# Minibinder variants against a CoA-binding protein

The target was a CoA-binding protein from a Gammaproteobacteria bacterium.

Target sequence: MALSVAIIGASHKAQRYAYKAQVMLMDYKHTVFPVSGNGREILGVEGYNSIKQITHPVDTVTFYLNAGLHENIKQDVLSIKPRRIIFNPGTESTKLEQFYQQHGIETLEACTLVMLRTDQFE

Starting binder sequence: MSLEEKLDRLVRVLEEFFRRRGVEVKAGYEIFGDGRVAIMLALRHEGRRSRIMITYDAREHEIISFKLDNEEVPPEEVKRIVERVLR

Here is the predicted structure of the unmutated complex.
């Protein structure tokens, strides 16, 4: 089943893991909303410079942004009410996970690329 | 044996470990440019899903993170298998 996925820390640079995740998410036919500092289009997909700008329902938010920067936008993430948030390796934060869990949002410490390759994403 | 070959073997060994114990398992890995490796096991047992997430430093040969469902401790035998195969 196709999910709607916001990618926080999205990148147009092919060597970045966020870019690889966007490619794979699109290959698996998920809808993607790339969010980055400049909001640029990535892989032919409209980009956003803030998650609040996404006017479509978002099922999953996947983070490629360190916890310090994530802390600055946690209220924006909460406001879009995703079902779940994935903390990719190097982005983990017990404090942020507890914050989201207290609001009924599932948190996963996981690798998005591996979830997709092993049919664990859905 | 290369790191990738060791990781392919590790996935097979971990899958067999759980399968023999009646646990449905899918495992995979991702190698990062800084020498870290993410190893992830999706487990299903009696309809319940769980996830083991392992971060391994291939340069220092040590497990950086070893978690079941974000915060619990996975079985110690899993840790021993990782250490043995990736040595």
């Amino acid at each position: 089943m196709a999910l709607s996925v916001a990618i926080i820390g999205a990148s147009h640079k092919a060597q970045r893991y966020a870019y690889k995740a966007q490619v794979m998410l699109m290959d698996y036919k998920h809808t993607v909303f790339p969010v980055s500092g400049n909001g640029r289009e990535i892989l032919g997909v409209e980009g956003y410079n803030s998650i609040k700008q996404i006017t479509h329902p978002v099922d999953t938010v996947t983070f490629y942004l360190n916890a310090g920067l994530h802390e600055n936008i946690k209220q924006d993430v909460l406001s879009i009410k995703p079902r779940r948030i994935i903390f990719n390796p190097g982005t983990e934060s017990t404090k942020l996970e507890q914050f989201y869990q207290q609001h009924g949002i599932e948190t996963l410490e996981a690798c998005t690329l591996v979830m997709l390759r092993t049919d664990q994403f859905e | 044996m290369s790191l990738e070959e060791k990781l392919d073997r590790l996935v097979r060994v971990l899958e067999e470990f759980f399968r023999r114990r009646g646990v449905e398992v899918k495992a995979g890995y991702e190698i990062f440019g800084d020498g870290r490796v993410a190893i992830m096991l999706a487990l299903r047992h009696e309809g319940r899903r769980s996830r083991i997430m392992i971060t391994y430093d291939a340069r220092e040969h040590e497990i950086i993170s070893f978690k079941l469902d974000n915060e619990e401790v996975p079985p110690e035998e899993v840790k021993r298998i990782v250490e043995r195969v990736l040595r």

All binding outcomes here were computed from predicted structures, and neither structures nor outcomes were measured.

## Strand 4 and the adjoining loop

I64L, on strand 4 of the binder, was predicted to leave binding essentially unchanged. Neither isoleucine nor leucine made steady contact with the target, which probably explains why the swap mattered so little. The starting design remained the parent.

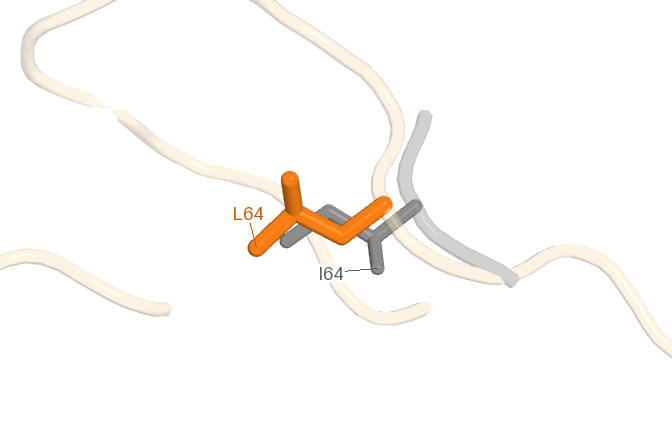
I64L, with the old side chain in gray and the new in orange; target residues, blue in close-ups, are too distant to appear here. Dashes in these pictures mark polar contacts in a single prediction; the discussion ignores those that don't recur across predictions.

With N70R, in a binder loop, predicted binding was greatly reduced. Asn70 had hydrogen-bonded to the backbone of target Thr107 and Glu109 and rested against Leu108 and Glu109, whereas arginine found no lasting partner. Contacts also shifted elsewhere, including a new hydrogen bond from binder Arg51 to target Gln120, so the cause need not have been purely local.

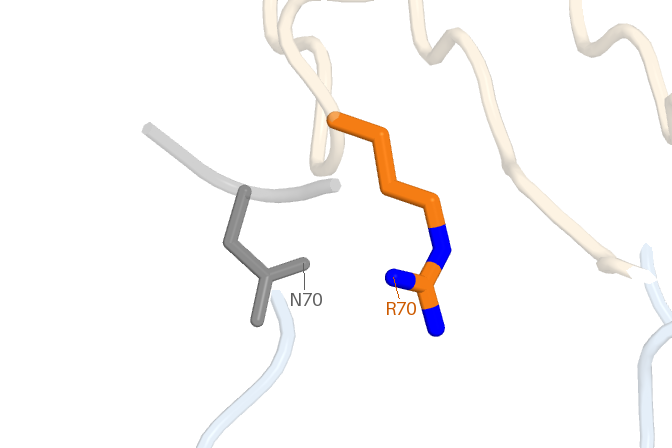
N70R, with the old binder overlaid on the new pose and no target residue near enough to draw.

## Strand 1

F32V, on strand 1, was predicted to be very damaging. Binder Phe32 had lain against target Tyr17 and Pro89, but valine reached only Pro89, and the backbone hydrogen bond from binder Gly33 to target Tyr17 disappeared. A short, branched side chain probably could not cover the same surface as the aromatic ring.

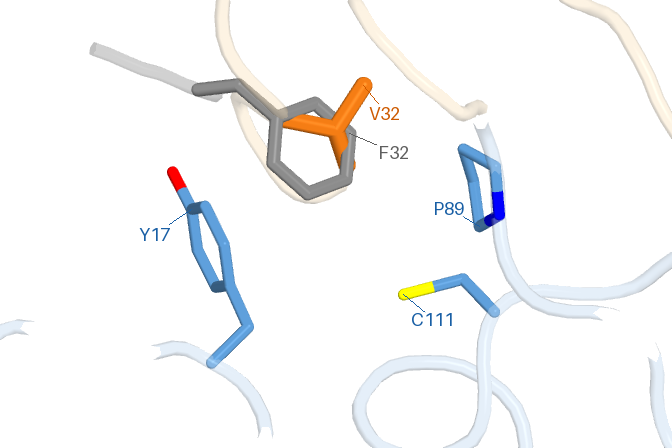
F32V with target Tyr17, Pro89 and Cys111.

Y29W, on the same strand, was predicted to be advantageous, and this variant became the parent. Tyrosine and tryptophan both made a backbone hydrogen bond to target Arg117, so the contacts did not explain the preference for the larger ring.

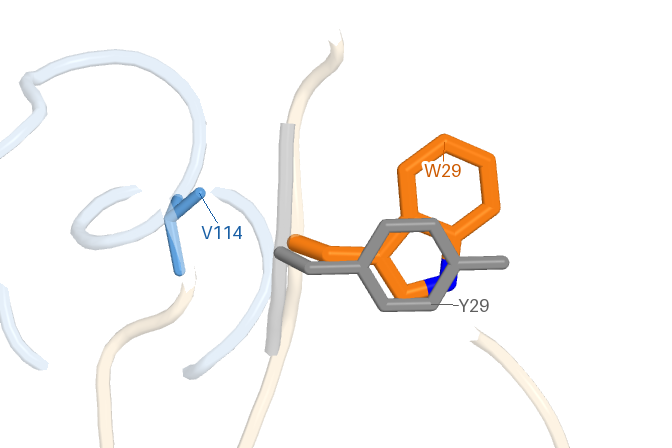
Y29W beside target Val114.

The E30N variant, one residue along, was predicted to bind more weakly. Binder Glu30 had formed a salt bridge with target Arg117 while touching Cys111 and Leu113. Asparagine made only a hydrogen bond to Arg117, suggesting that glutamate's charge, its reach or both were useful.

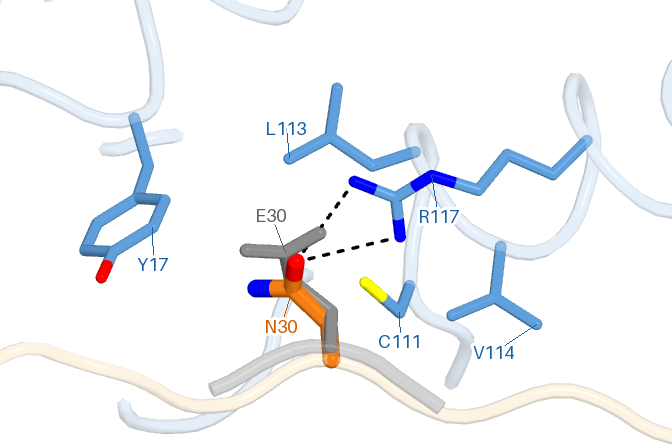
E30N among target Tyr17, Cys111, Leu113, Val114 and Arg117.

## Across the sheet and its loop

M40L, on strand 2, was expected to hurt binding badly. Like methionine, leucine touched target Ala110, Val114 and Met115, and it added Gln120, while binder Glu30 lost contact with target Cys111. This hydrophobic patch may fit a flexible, unbranched side chain better than a branched one of similar size.

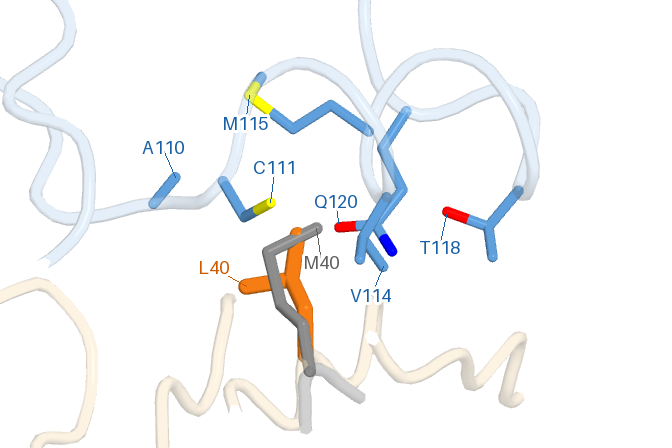
M40L with target Ala110, Cys111, Val114, Met115, Thr118 and Gln120.

For T55H, on strand 3, predicted binding was sharply reduced. Threonine had only grazed target Pro89, and histidine only grazed Gly90. Such marginal contacts left the size of the loss unexplained.

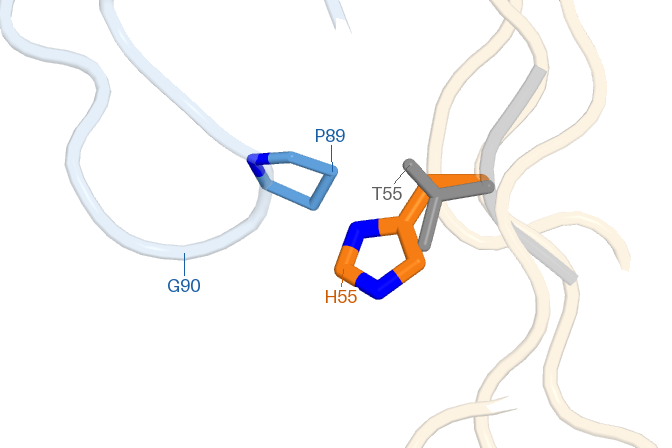
T55H near target Pro89 and Gly90.

The loop variant N70K was predicted to bind far more weakly. Lysine gave up the hydrogen bonds to the backbone of target Thr107 and Glu109 without settling on a replacement, and binder Met40 lost contact with target Ala110. As with arginine, a long, positively charged side chain seemed poorly suited to this loop.

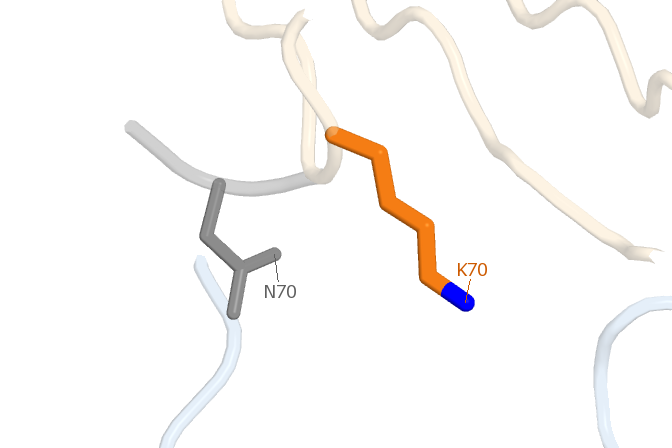
N70K, with the old binder superimposed on the new pose and no target residue within drawing range.

A42P, on strand 2, was predicted to be highly damaging. Proline touched target Gln120 just as alanine had, so the cause may have lain within the binder. Proline restricts the backbone and lacks the amide hydrogen that strands use to pair.

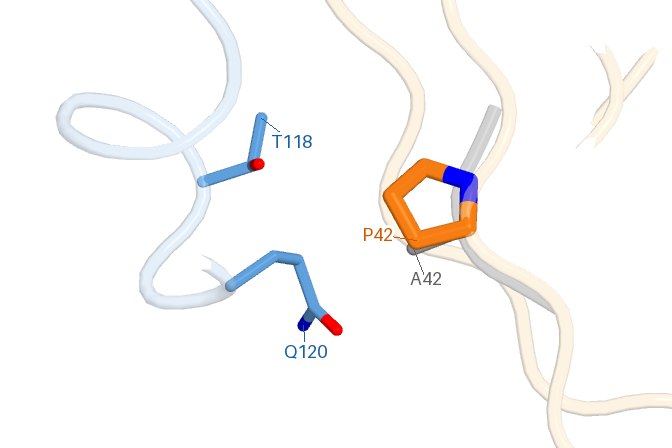
A42P beside target Thr118 and Gln120.

Back in the loop, N70Q greatly reduced predicted binding. Glutamine carries asparagine's amide on a chain one carbon longer, yet it kept none of the contacts with target Thr107 and Glu109. An amide alone was apparently insufficient, and new contacts from binder Phe32 and Met40 to target Cys111 did not compensate.

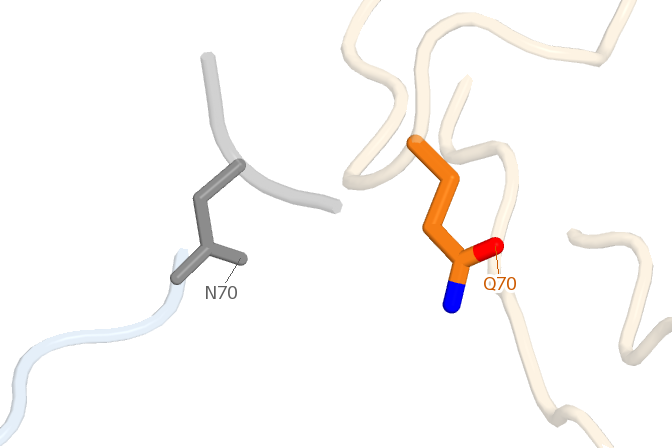
N70Q, with the old binder laid over the new pose and no target residue close enough to show.

E30R, on strand 1, was expected to hurt severely. The variant could not be placed reliably on the target, so its contacts were unknown. Glutamate had paired with target Arg117, and reversing its charge plausibly turned that attraction into repulsion.

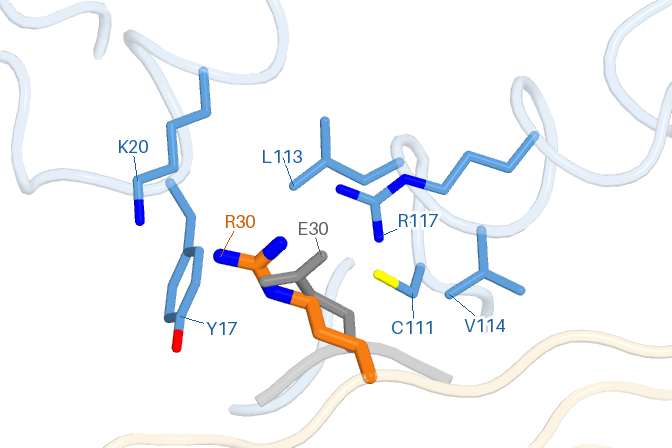
E30R with target Tyr17, Lys20, Cys111, Leu113, Val114 and Arg117.

The N70G variant was predicted to bind much more weakly. Without a side chain, this loop position lost its hold on target Thr107 and Glu109, and nothing was gained elsewhere. Glycine may also have made the loop too flexible.

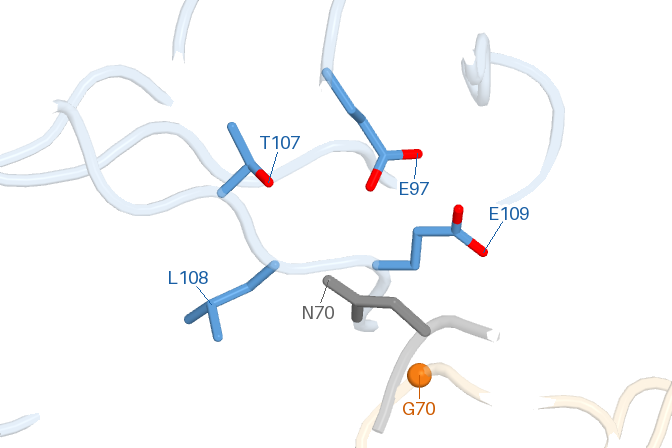
N70G near target Glu97, Thr107, Leu108 and Glu109.

## Around target Thr118 and Gln120

With K26M, on strand 1, predicted binding was reduced. Both side chains leaned on target Thr118, so packing offered no explanation. Binder Lys26 had formed a salt bridge with target Asp119 in the starting design, and its positive charge may still have helped there, although the parent did not show that bridge.

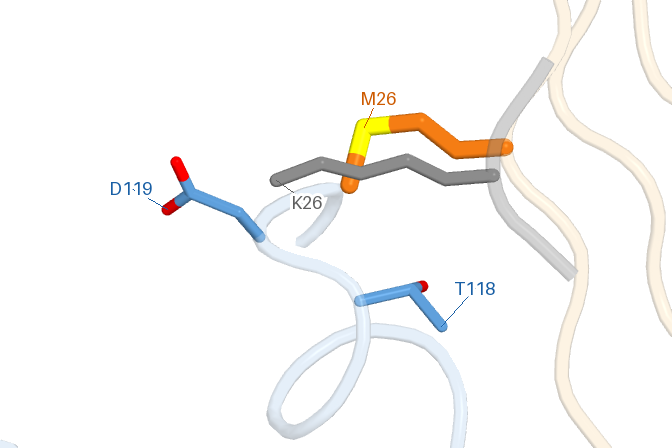
K26M beside target Thr118 and Asp119.

A42G, on strand 2, improved predicted binding and was carried forward, making Y29W+A42G the parent. Glycine only brushed target Gln120, where alanine had made fuller contact, but binder Lys26 gained both packing and a backbone hydrogen bond with that residue. Removing the methyl group may have given Gln120 room to settle against strand 1.

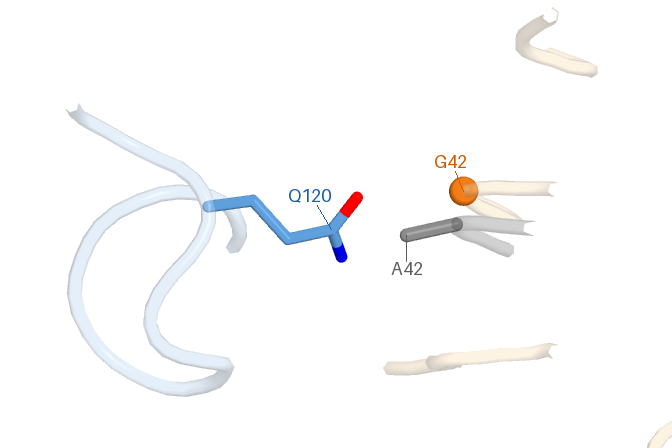
A42G next to target Gln120.

M40F, on the same strand, was predicted to be severely damaging. Methionine had fitted against target Ala110, Val114 and Met115, whereas no dependable arrangement of the complex emerged with phenylalanine. Together with the leucine result, this suggested that the patch selects for shape as well as hydrophobicity.

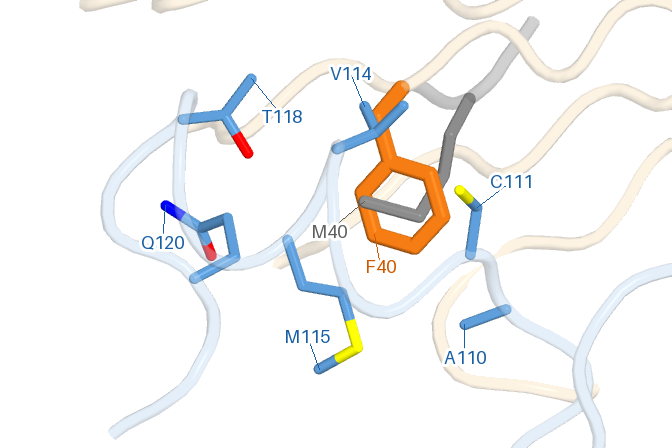
M40F among target Ala110, Cys111, Val114, Met115, Thr118 and Gln120.

## Around target Glu109, Tyr17 and Pro89

The loop substitution N70E was predicted to be tolerated, with binding about level, and the parent was retained. Glutamate lost the bonds to the backbone of target Thr107 and Glu109 and made no steady contact. Elsewhere, binder Lys26 traded target Gln120 for Asp119, Met40 traded target Ala110 for Thr118, and Phe32 picked up target Cys111. The Asn70 hydrogen bonds were thus apparently dispensable in this variant. Glutamate's charge or the changed parent could have set it apart from the earlier replacements, but the contacts did not settle which.

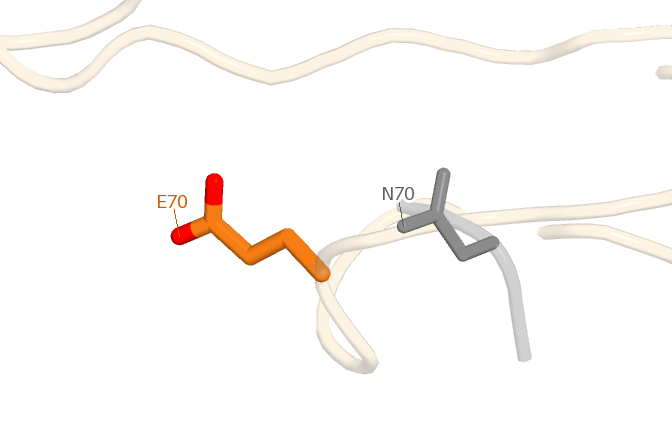
N70E, with the old binder aligned to the new pose and no target residue near enough to include.

The strand 1 variant I31P was predicted to bind more tightly, and Y29W+I31P+A42G became the parent. Isoleucine had made a backbone hydrogen bond to target Tyr17, which proline merely skimmed. Binder Glu30 and Phe32 also stopped touching Tyr17, while binder Ala38 gained contact with target Pro89. Proline may have held the backbone in a favorable shape, though the contacts alone did not account for the gain.

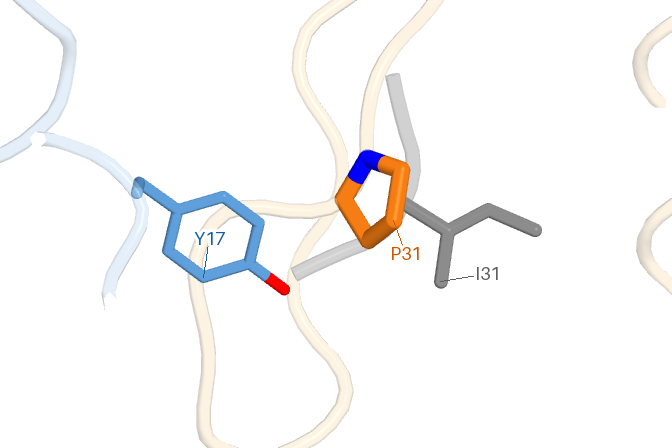
I31P beside target Tyr17.

T55H on strand 3, now made in this parent, was expected to hurt binding. Where threonine had lightly touched target Pro89, histidine hydrogen-bonded to target Glu92. Binder Phe32 and Met40 gained contacts with target Gly90 and Cys111, respectively, but binder Glu30 lost its salt bridge to target Arg117. Given the losses in both backgrounds, the bulkier ring may have been hard to accommodate.

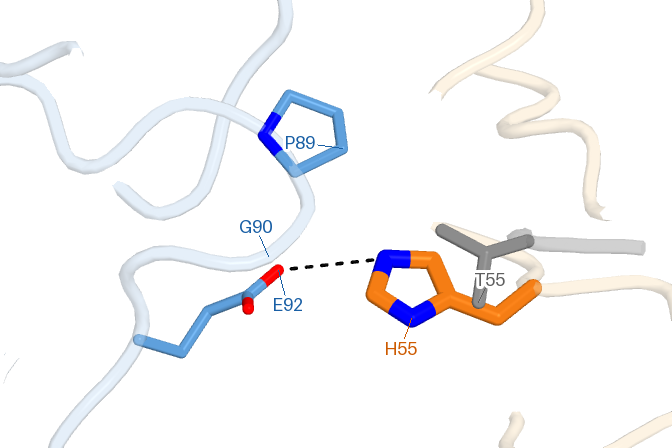
T55H with target Pro89, Gly90 and Glu92.

## The whole interface

The best design was Y29W+I31P+A42G. It was predicted to bind far more tightly than the starting binder, and its interface was modelled with confidence.

Final binder sequence: MSLEEKLDRLVRVLEEFFRRRGVEVKAGWEPFGDGRVAIMLGLRHEGRRSRIMITYDAREHEIISFKLDNEEVPPEEVKRIVERVLR

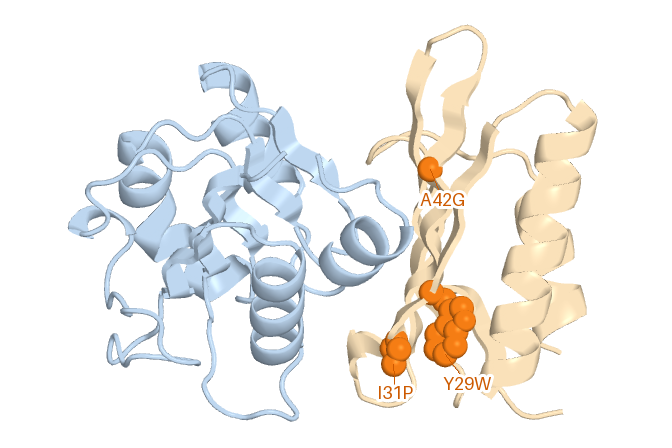
The final complex, with the target in pale blue, the binder in pale orange and the side chains changed by Y29W+I31P+A42G as orange spheres.

The predictions favored a sheet with a closely fitted hydrophobic center. Flexible binder Met40 covered target Ala110, Val114 and Met115, while aromatic Phe32 and small Ala38 met target Pro89. Binder Arg51 and Met53 added contacts at target Ala110 but were never varied.

Around that center, the predictions favored complementary polar groups: acidic Glu30 opposite target Arg117, and Lys26 beside target Thr118 and Gln120. Binder Lys67, also untested, paired with target Glu109. Asn70 was the only residue tried at its position that bonded to the target backbone, although glutamate was tolerated in one background. Tryptophan at binder position 29, proline at 31 and glycine at 42 each improved predicted binding without adding direct contacts of their own.

The computed results argued against leucine or phenylalanine at binder position 40, valine at 32, histidine at 55 and proline at 42. They also disfavored arginine, lysine, glutamine or glycine at 70, and giving up the positive charge at 26 or the negative charge at 30.